The target is a bacterial DUF2442 domain-containing protein: MKLIEVTPLDNHCLLLRTEDGRSGQFDVKPYLEYEAFQSLKSQSVFEQVYNGGYFIEWPCGADLSADTLLARWVPEPNVLESATTPETSSRAHL

The starting design is a 65-residue minibinder: NPPNMERVRVGNYFFELRRLSKDRWLLELKDENGMVLLAFEYSTEREAGSDFRLMYKMVKRALAQ

In silico complex, binder last:
Amino acid sequence: MKLIEVTPLDNHCLLLRTEDGRSGQFDVKPYLEYEAFQSLKSQSVFEQVYNGGYFIEWPCGADLSADTLLARWVPEPNVLESATTPETSSRAHL
Amino acid sequence: NPPNMERVRVGNYFFELRRLSKDRWLLELKDENGMVLLAFEYSTEREAGSDFRLMYKMVKRALAQ
């Protein structure tokens, strides 16, 4: 699945959007313990993520496949924020 | 990028991944003049995307030497 947007957030999360319209967040923090990813502890380096469509890459050479990202991301339901708080109770999502 | 296509530059080269049909994907490595240096076909997007990533890394590493 192709990634059409990759947005670095605070706390080392990535906001992702797929070509088929799904969105979600991926937590990069577990990867920071690997040598190839250590420079990403710097927020300025983390923000330099490059979207290769089927992978992402940072200038230091760290990379992740789109398949890995989508296998472990937390999907966001109906990401259009314009969905106002509905009459709440009937649906819970993170 | 057009739907069903991705293009990524590496040094003086470009990778282009295109969907030719439902079950046909074409990965090309081109020079800066658009000459096709290598071409591979795949039956699934998953295979094509996986090889795209791997070949991108290999070419990038080779150019860094």

All structures and binding outcomes here are a model's predictions, computed rather than measured.

The site centers on two aromatic target residues, Tyr54 in a loop and Phe55 in a strand. The target's Met1, Lys2, Glu19, Tyr50, Gly52 and Gly53 supply further loop surface, while its Glu57, Asp63 and Asp67 make the rest of the site acidic. The binder meets this surface with its first two strands and its helix. Each round mutates the current lead, initially the starting design, and is judged against it.

Round 1 tests P2W, at a binder loop proline that only grazes target Lys2. The variant's predicted affinity is lower than the current lead's. It has no reliable bound pose, and so faint an original contact does not explain the loss.

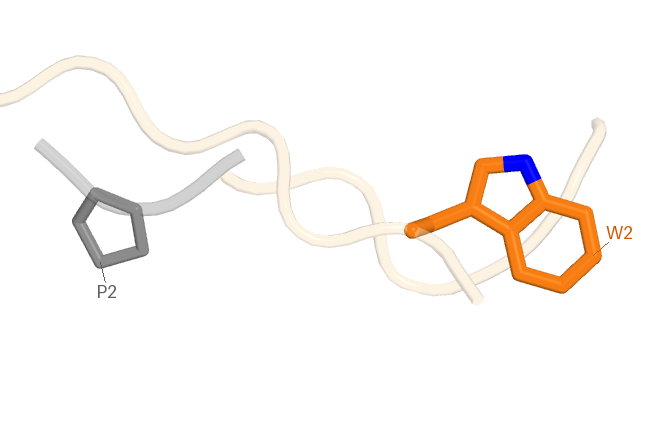
P2W laid onto the earlier pose, with the old side chain gray and the new one orange; target residues, blue in close-ups, are too distant to be drawn here. The close-ups each come from a single predicted structure, whose polar contacts are dashed; the text goes by what most predictions agree on, which may be fewer bonds.

Round 2 tests G49W, where the binder's helix lightly brushes target Tyr54. The mutation is predicted to be strongly affinity-lowering. The model cannot place the variant with confidence, possibly because a bulky indole does not fit where glycine lets the helix approach the target.

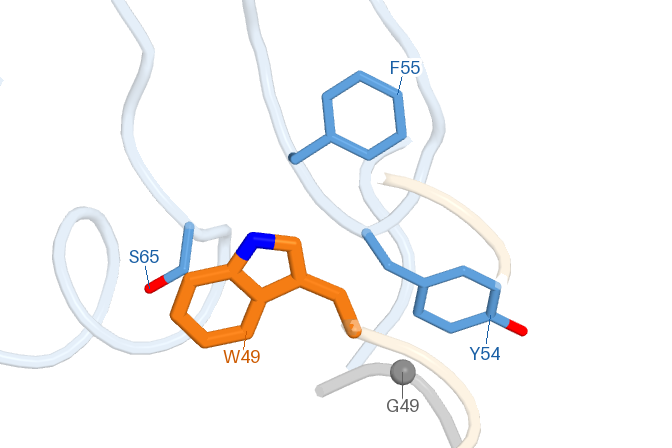
G49W with target Tyr54, Phe55 and Ser65.

Round 3 tests E45P. In the binder's helix, Glu45 lies against target Tyr54 and hydrogen-bonds to it, close to the like charge of target Glu19. With proline here, affinity is expected to fall sharply. No dependable pose emerges. Proline cannot make that side-chain hydrogen bond and may also distort the local backbone.

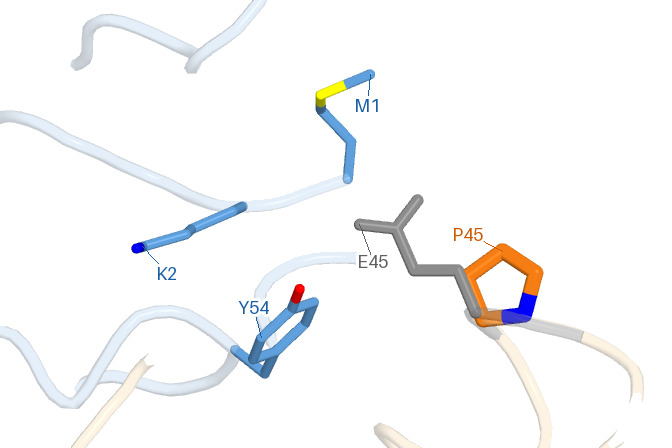
E45P laid onto the earlier pose, with target Met1, Lys2 and Tyr54.

Round 4 returns to the binder glycine beside target Tyr54 with G49L. For predicted binding, this is highly detrimental. The pose is uncertain, as with tryptophan, suggesting too little room for a large side chain, whether aromatic or aliphatic.

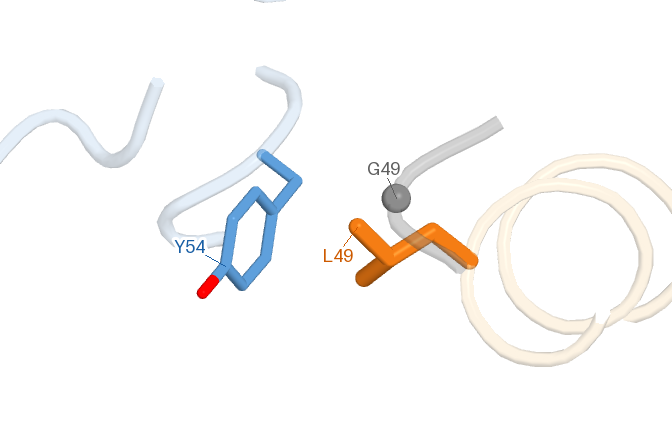
G49L with target Tyr54.

Round 5 tests E6N+K57R. On the binder's first strand, Glu6 touches target Lys2, Gly52 and Gly53 and forms a salt bridge with the lysine. In its helix, Lys57 rests against target Asp63 and pairs with its charge. According to the model, the mutations increase binding, and this variant becomes the current lead. Binder Asn6 contacts target Lys2 and Tyr54 and hydrogen-bonds to the backbone of target Gly52, while binder Arg57 keeps the salt bridge to Asp63. An amide can donate a hydrogen bond where a carboxylate cannot, which may suit this loop, but neither mutation can be credited alone.

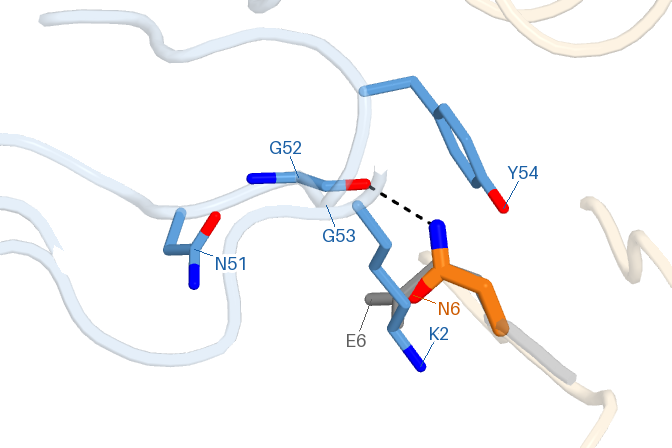
E6N with target Lys2, Asn51, Gly52, Gly53 and Tyr54.

Round 6 tests S50R, at a binder helix position with no persistent target contact. In the model, the complex is greatly stabilized, and S50R joins the current lead. Arg50 has no persistent partner either, so contacts do not explain the gain. Added positive charge may complement the acidic site, or arginine may favor the helix more than serine does.

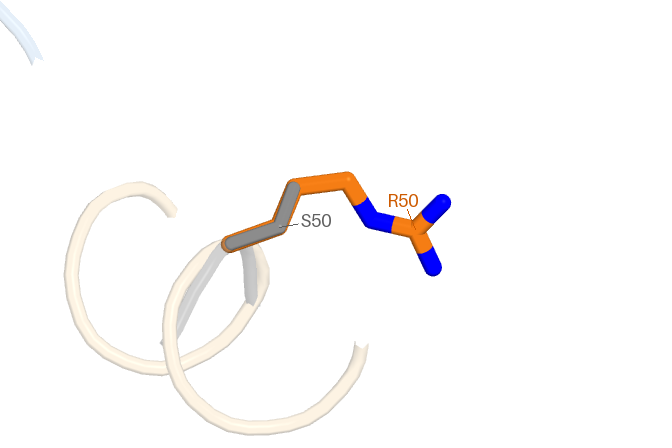
S50R, with no target residue near enough to draw.

Round 7 tests F15V on the binder's second strand, where Phe15 makes no lasting contact with the target. Predicted affinity is higher, so the current lead now carries E6N+F15V+S50R+K57R. Val15 also stays out of steady contact, and any benefit is presumably indirect, perhaps through the binder's own packing.

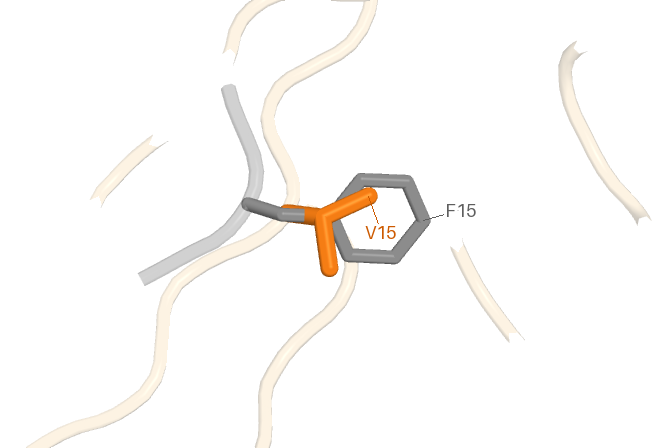
F15V, with no target residue near enough to draw.

Round 8 tests E45K, reversing the charge of the binder glutamate that bonds to target Tyr54 near target Glu19. The model classes the variant as strongly affinity-lowering and finds no convincing pose. Lysine might seem a better neighbor for Glu19, but the carboxylate's hydrogen bond with Tyr54 may matter more than the repulsion.

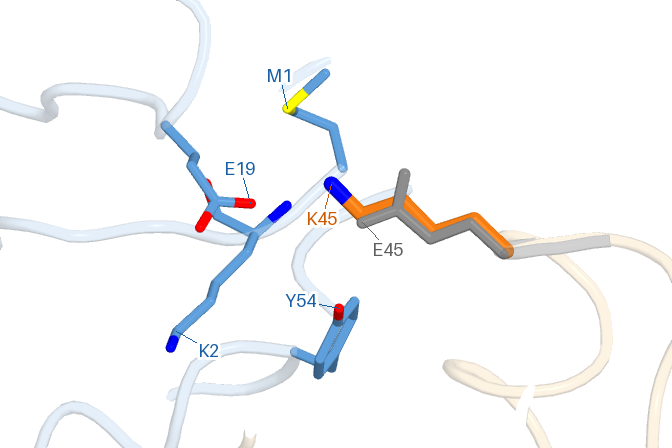
E45K laid onto the earlier pose, with target Met1, Lys2, Glu19 and Tyr54.

Round 9 tests L17Y, at a leucine on the binder's second strand that presses against target Tyr54. With this mutation, affinity is expected to drop steeply. The new contacts cannot be assigned reliably. A larger, rigid ring with a polar tip probably fits poorly in the space that leucine fills.

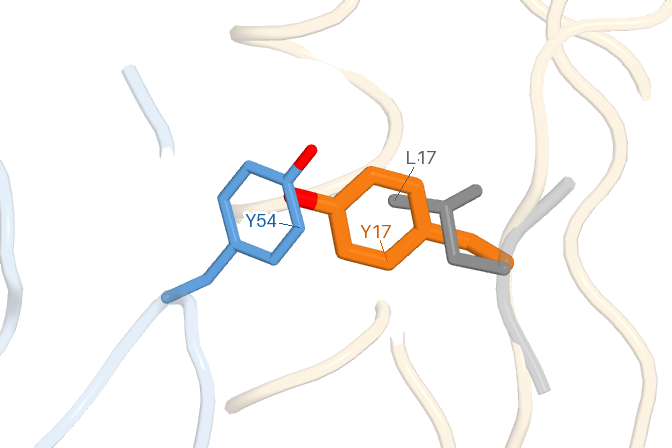
L17Y laid onto the earlier pose, with target Tyr54.

Round 10 tests E45D, shortening the binder side chain that both leans on and hydrogen-bonds to target Tyr54. As far as modeled binding goes, the change is detrimental. Asp45 retains that hydrogen bond, adds one to the backbone of target Met1 and is no longer close to target Glu19, but loses the packing against Tyr54. Together with the larger losses for proline and lysine, this suggests that both glutamate's carboxylate and its length count.

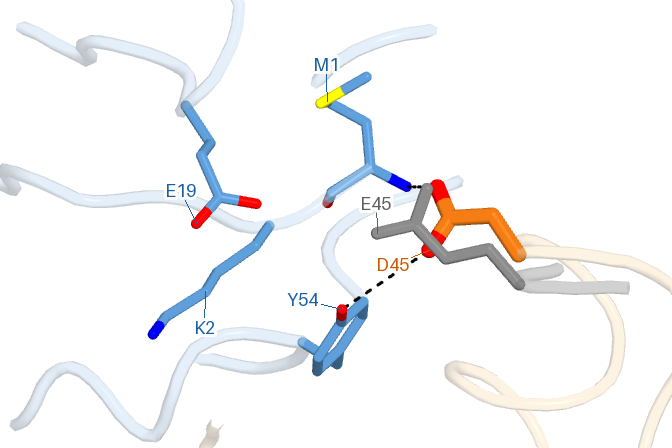
E45D with target Met1, Lys2, Glu19 and Tyr54.

Round 11 tests Y56N. This tyrosine in the binder's helix sits against target Phe55 and Glu57 and hydrogen-bonds to the latter. According to the model, binding decreases greatly. No trustworthy pose results, and asparagine is probably too short to cover Phe55 while reaching Glu57.

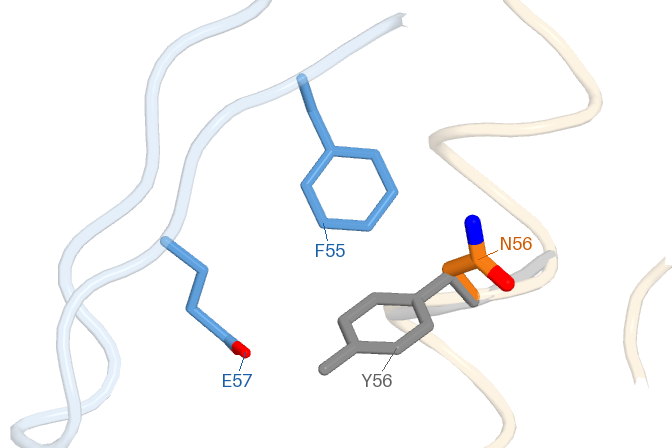
Y56N laid onto the earlier pose, with target Phe55 and Glu57.

Round 12 tests R53L+K60E in the binder's helix. Arg53 contacts target Phe55 and Ser65 and forms a salt bridge with target Asp63, while Lys60 lies against target Glu57 in another salt bridge. When the pair is modeled, the complex is severely destabilized, and its geometry is unresolved. Leucine cannot pair with Asp63 and binder Glu60 would likely repel Glu57, though the two effects cannot be separated.

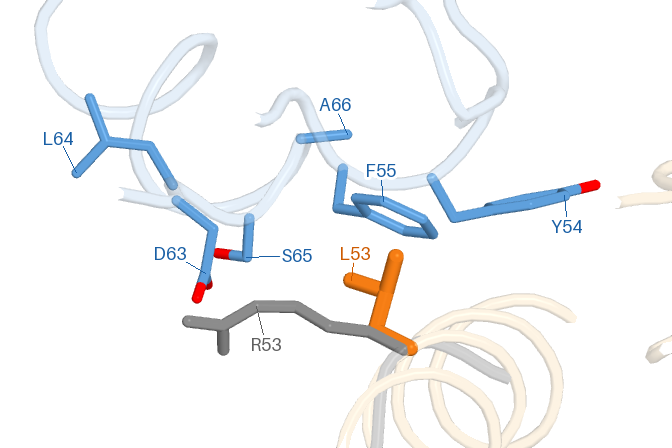
R53L laid onto the earlier pose, with target Tyr54, Phe55, Asp63, Leu64, Ser65 and Ala66.

Round 13 tests N6D+L17R. Both binder strand residues touch target Tyr54, and Asn6 also meets target Lys2 and the Gly52 backbone. Predicted affinity is far lower than the current lead's, with no clear binding mode. Aspartate lacks the amide's hydrogen-bond donor, and arginine brings charge into a hydrophobic contact. Either or both could be responsible.

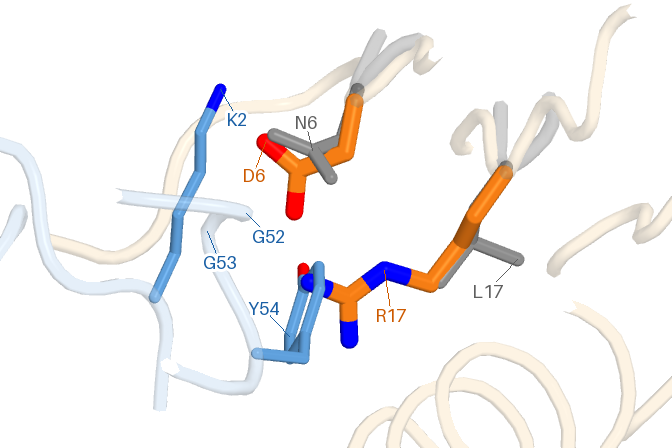
N6D+L17R laid onto the earlier pose, with target Lys2, Gly52, Gly53 and Tyr54.

Round 14 tests Y42F on the binder's fourth strand, at a position without a regular target partner. The variant is predicted to be roughly affinity-preserving, and the current lead keeps its tyrosine. Phe42 gains no partner, so the hydroxyl appears to matter little to the interface.

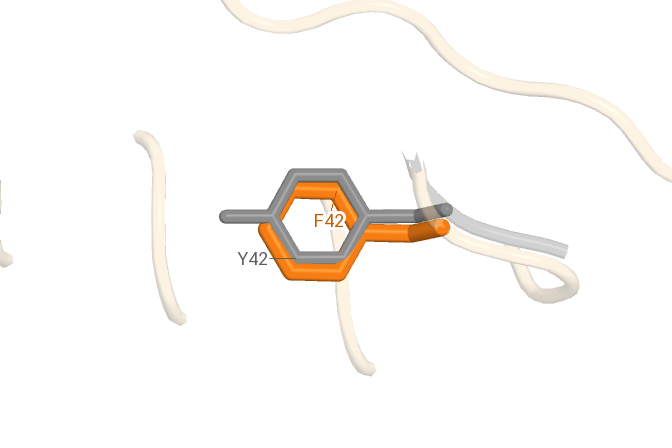
Y42F, with no target residue near enough to draw.

Round 15 tests R46A, at a binder helix arginine that forms a salt bridge with target Asp67. With alanine here, affinity is expected to stay about the same, and the mutation is not carried forward. Ala46 makes no sustained target contact. The lost bridge may contribute little, as often happens when water competes for both charges.

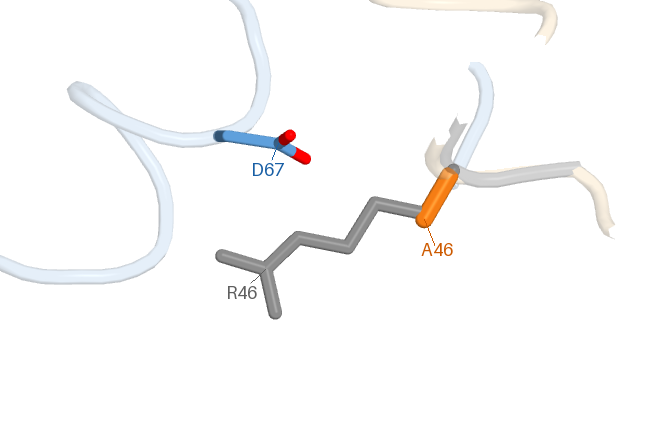
R46A with target Asp67.

Round 16 tests F52Q+Y56V in the binder's helix. Phe52 nestles against target Tyr54 and Phe55, and Tyr56 engages target Phe55 and Glu57. For computed binding, the combination is very damaging. The model settles on no reliable arrangement. Removing both rings plausibly strips the cover from the target's aromatic patch, but each mutation's share is unknown.

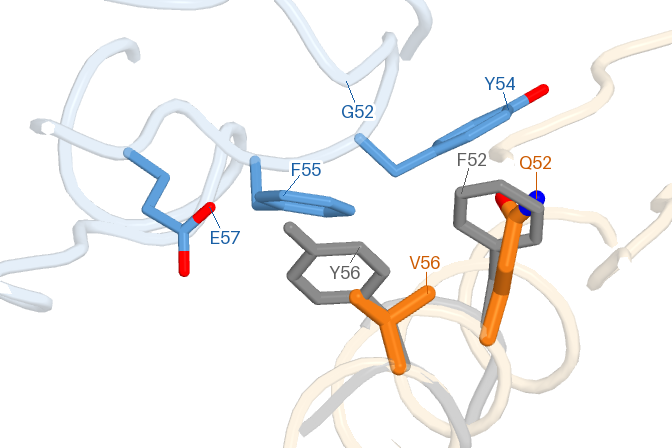
F52Q+Y56V laid onto the earlier pose, with target Gly52, Tyr54, Phe55 and Glu57.

Round 17 tests R53A+K60G, at the binder residues that pair with target Asp63 and Glu57. The model indicates much weaker binding and leaves the pose in doubt. Since no opposing charge is introduced this time, losing the salt bridges and packing may be enough, although glycine could also loosen the helix.

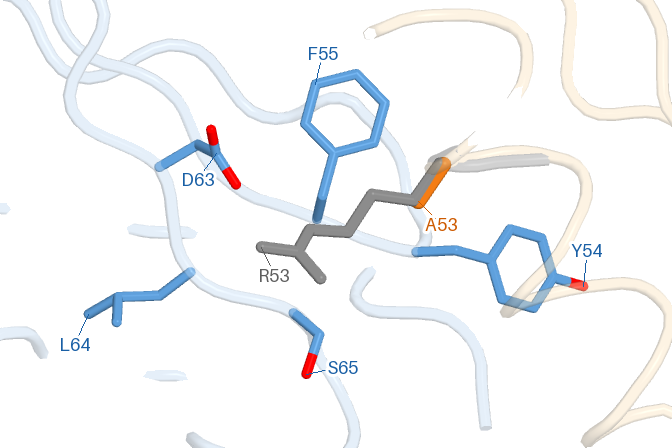
R53A laid onto the earlier pose, with target Tyr54, Phe55, Asp63, Leu64 and Ser65.

The best design of the series is E6N+F15V+S50R+K57R, which has a confidently modeled interface and is predicted to bind far better than the start. Its sequence is: NPPNMNRVRVGNYFVELRRLSKDRWLLELKDENGMVLLAFEYSTEREAGRDFRLMYRMVKRALAQ

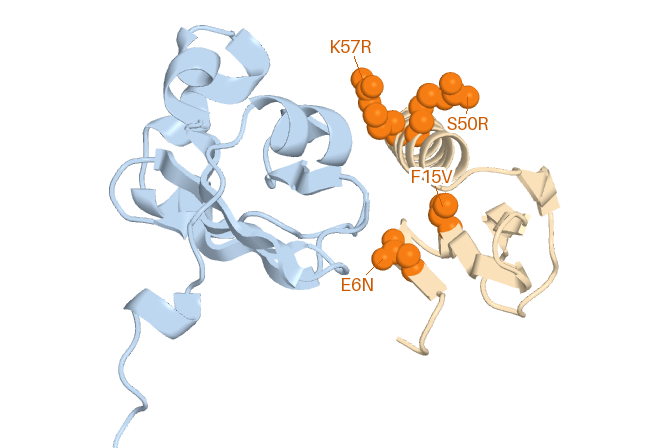
The whole final complex, with the target pale blue, the binder pale orange and the side chains that differ from the start as orange spheres.

Against this target, the predictions favor snug hydrophobic cover for its Tyr54 and Phe55, supplied by binder Leu17, Phe52 and Tyr56. They favor glutamate at binder position 45, long enough both to pack against Tyr54 and to hydrogen-bond with it, and glycine over bulky residues at 49. Along the binder's first strand, the preferred design has a Met5 backbone hydrogen bond to target Lys2, Asn6 bonded to the backbone of target Gly52, and Val8 against target Tyr50 and Gly52.

Facing the target's Asp63 and Glu57, the predictions favor long, positive side chains at binder positions 53, 57 and 60, although the evidence for these, as for Asn6 and Phe52, comes from paired mutations. Binder Arg50 and Val15 are favored without steady target contacts, whereas Arg46 and the Tyr42 hydroxyl appear dispensable. The changes to avoid in the binder, by these predictions, are tryptophan at 2, bulk at 49, a larger residue at 17, proline, lysine or aspartate at 45, and stripping the helix of its aromatic contacts or of the positive pair at 53 and 60.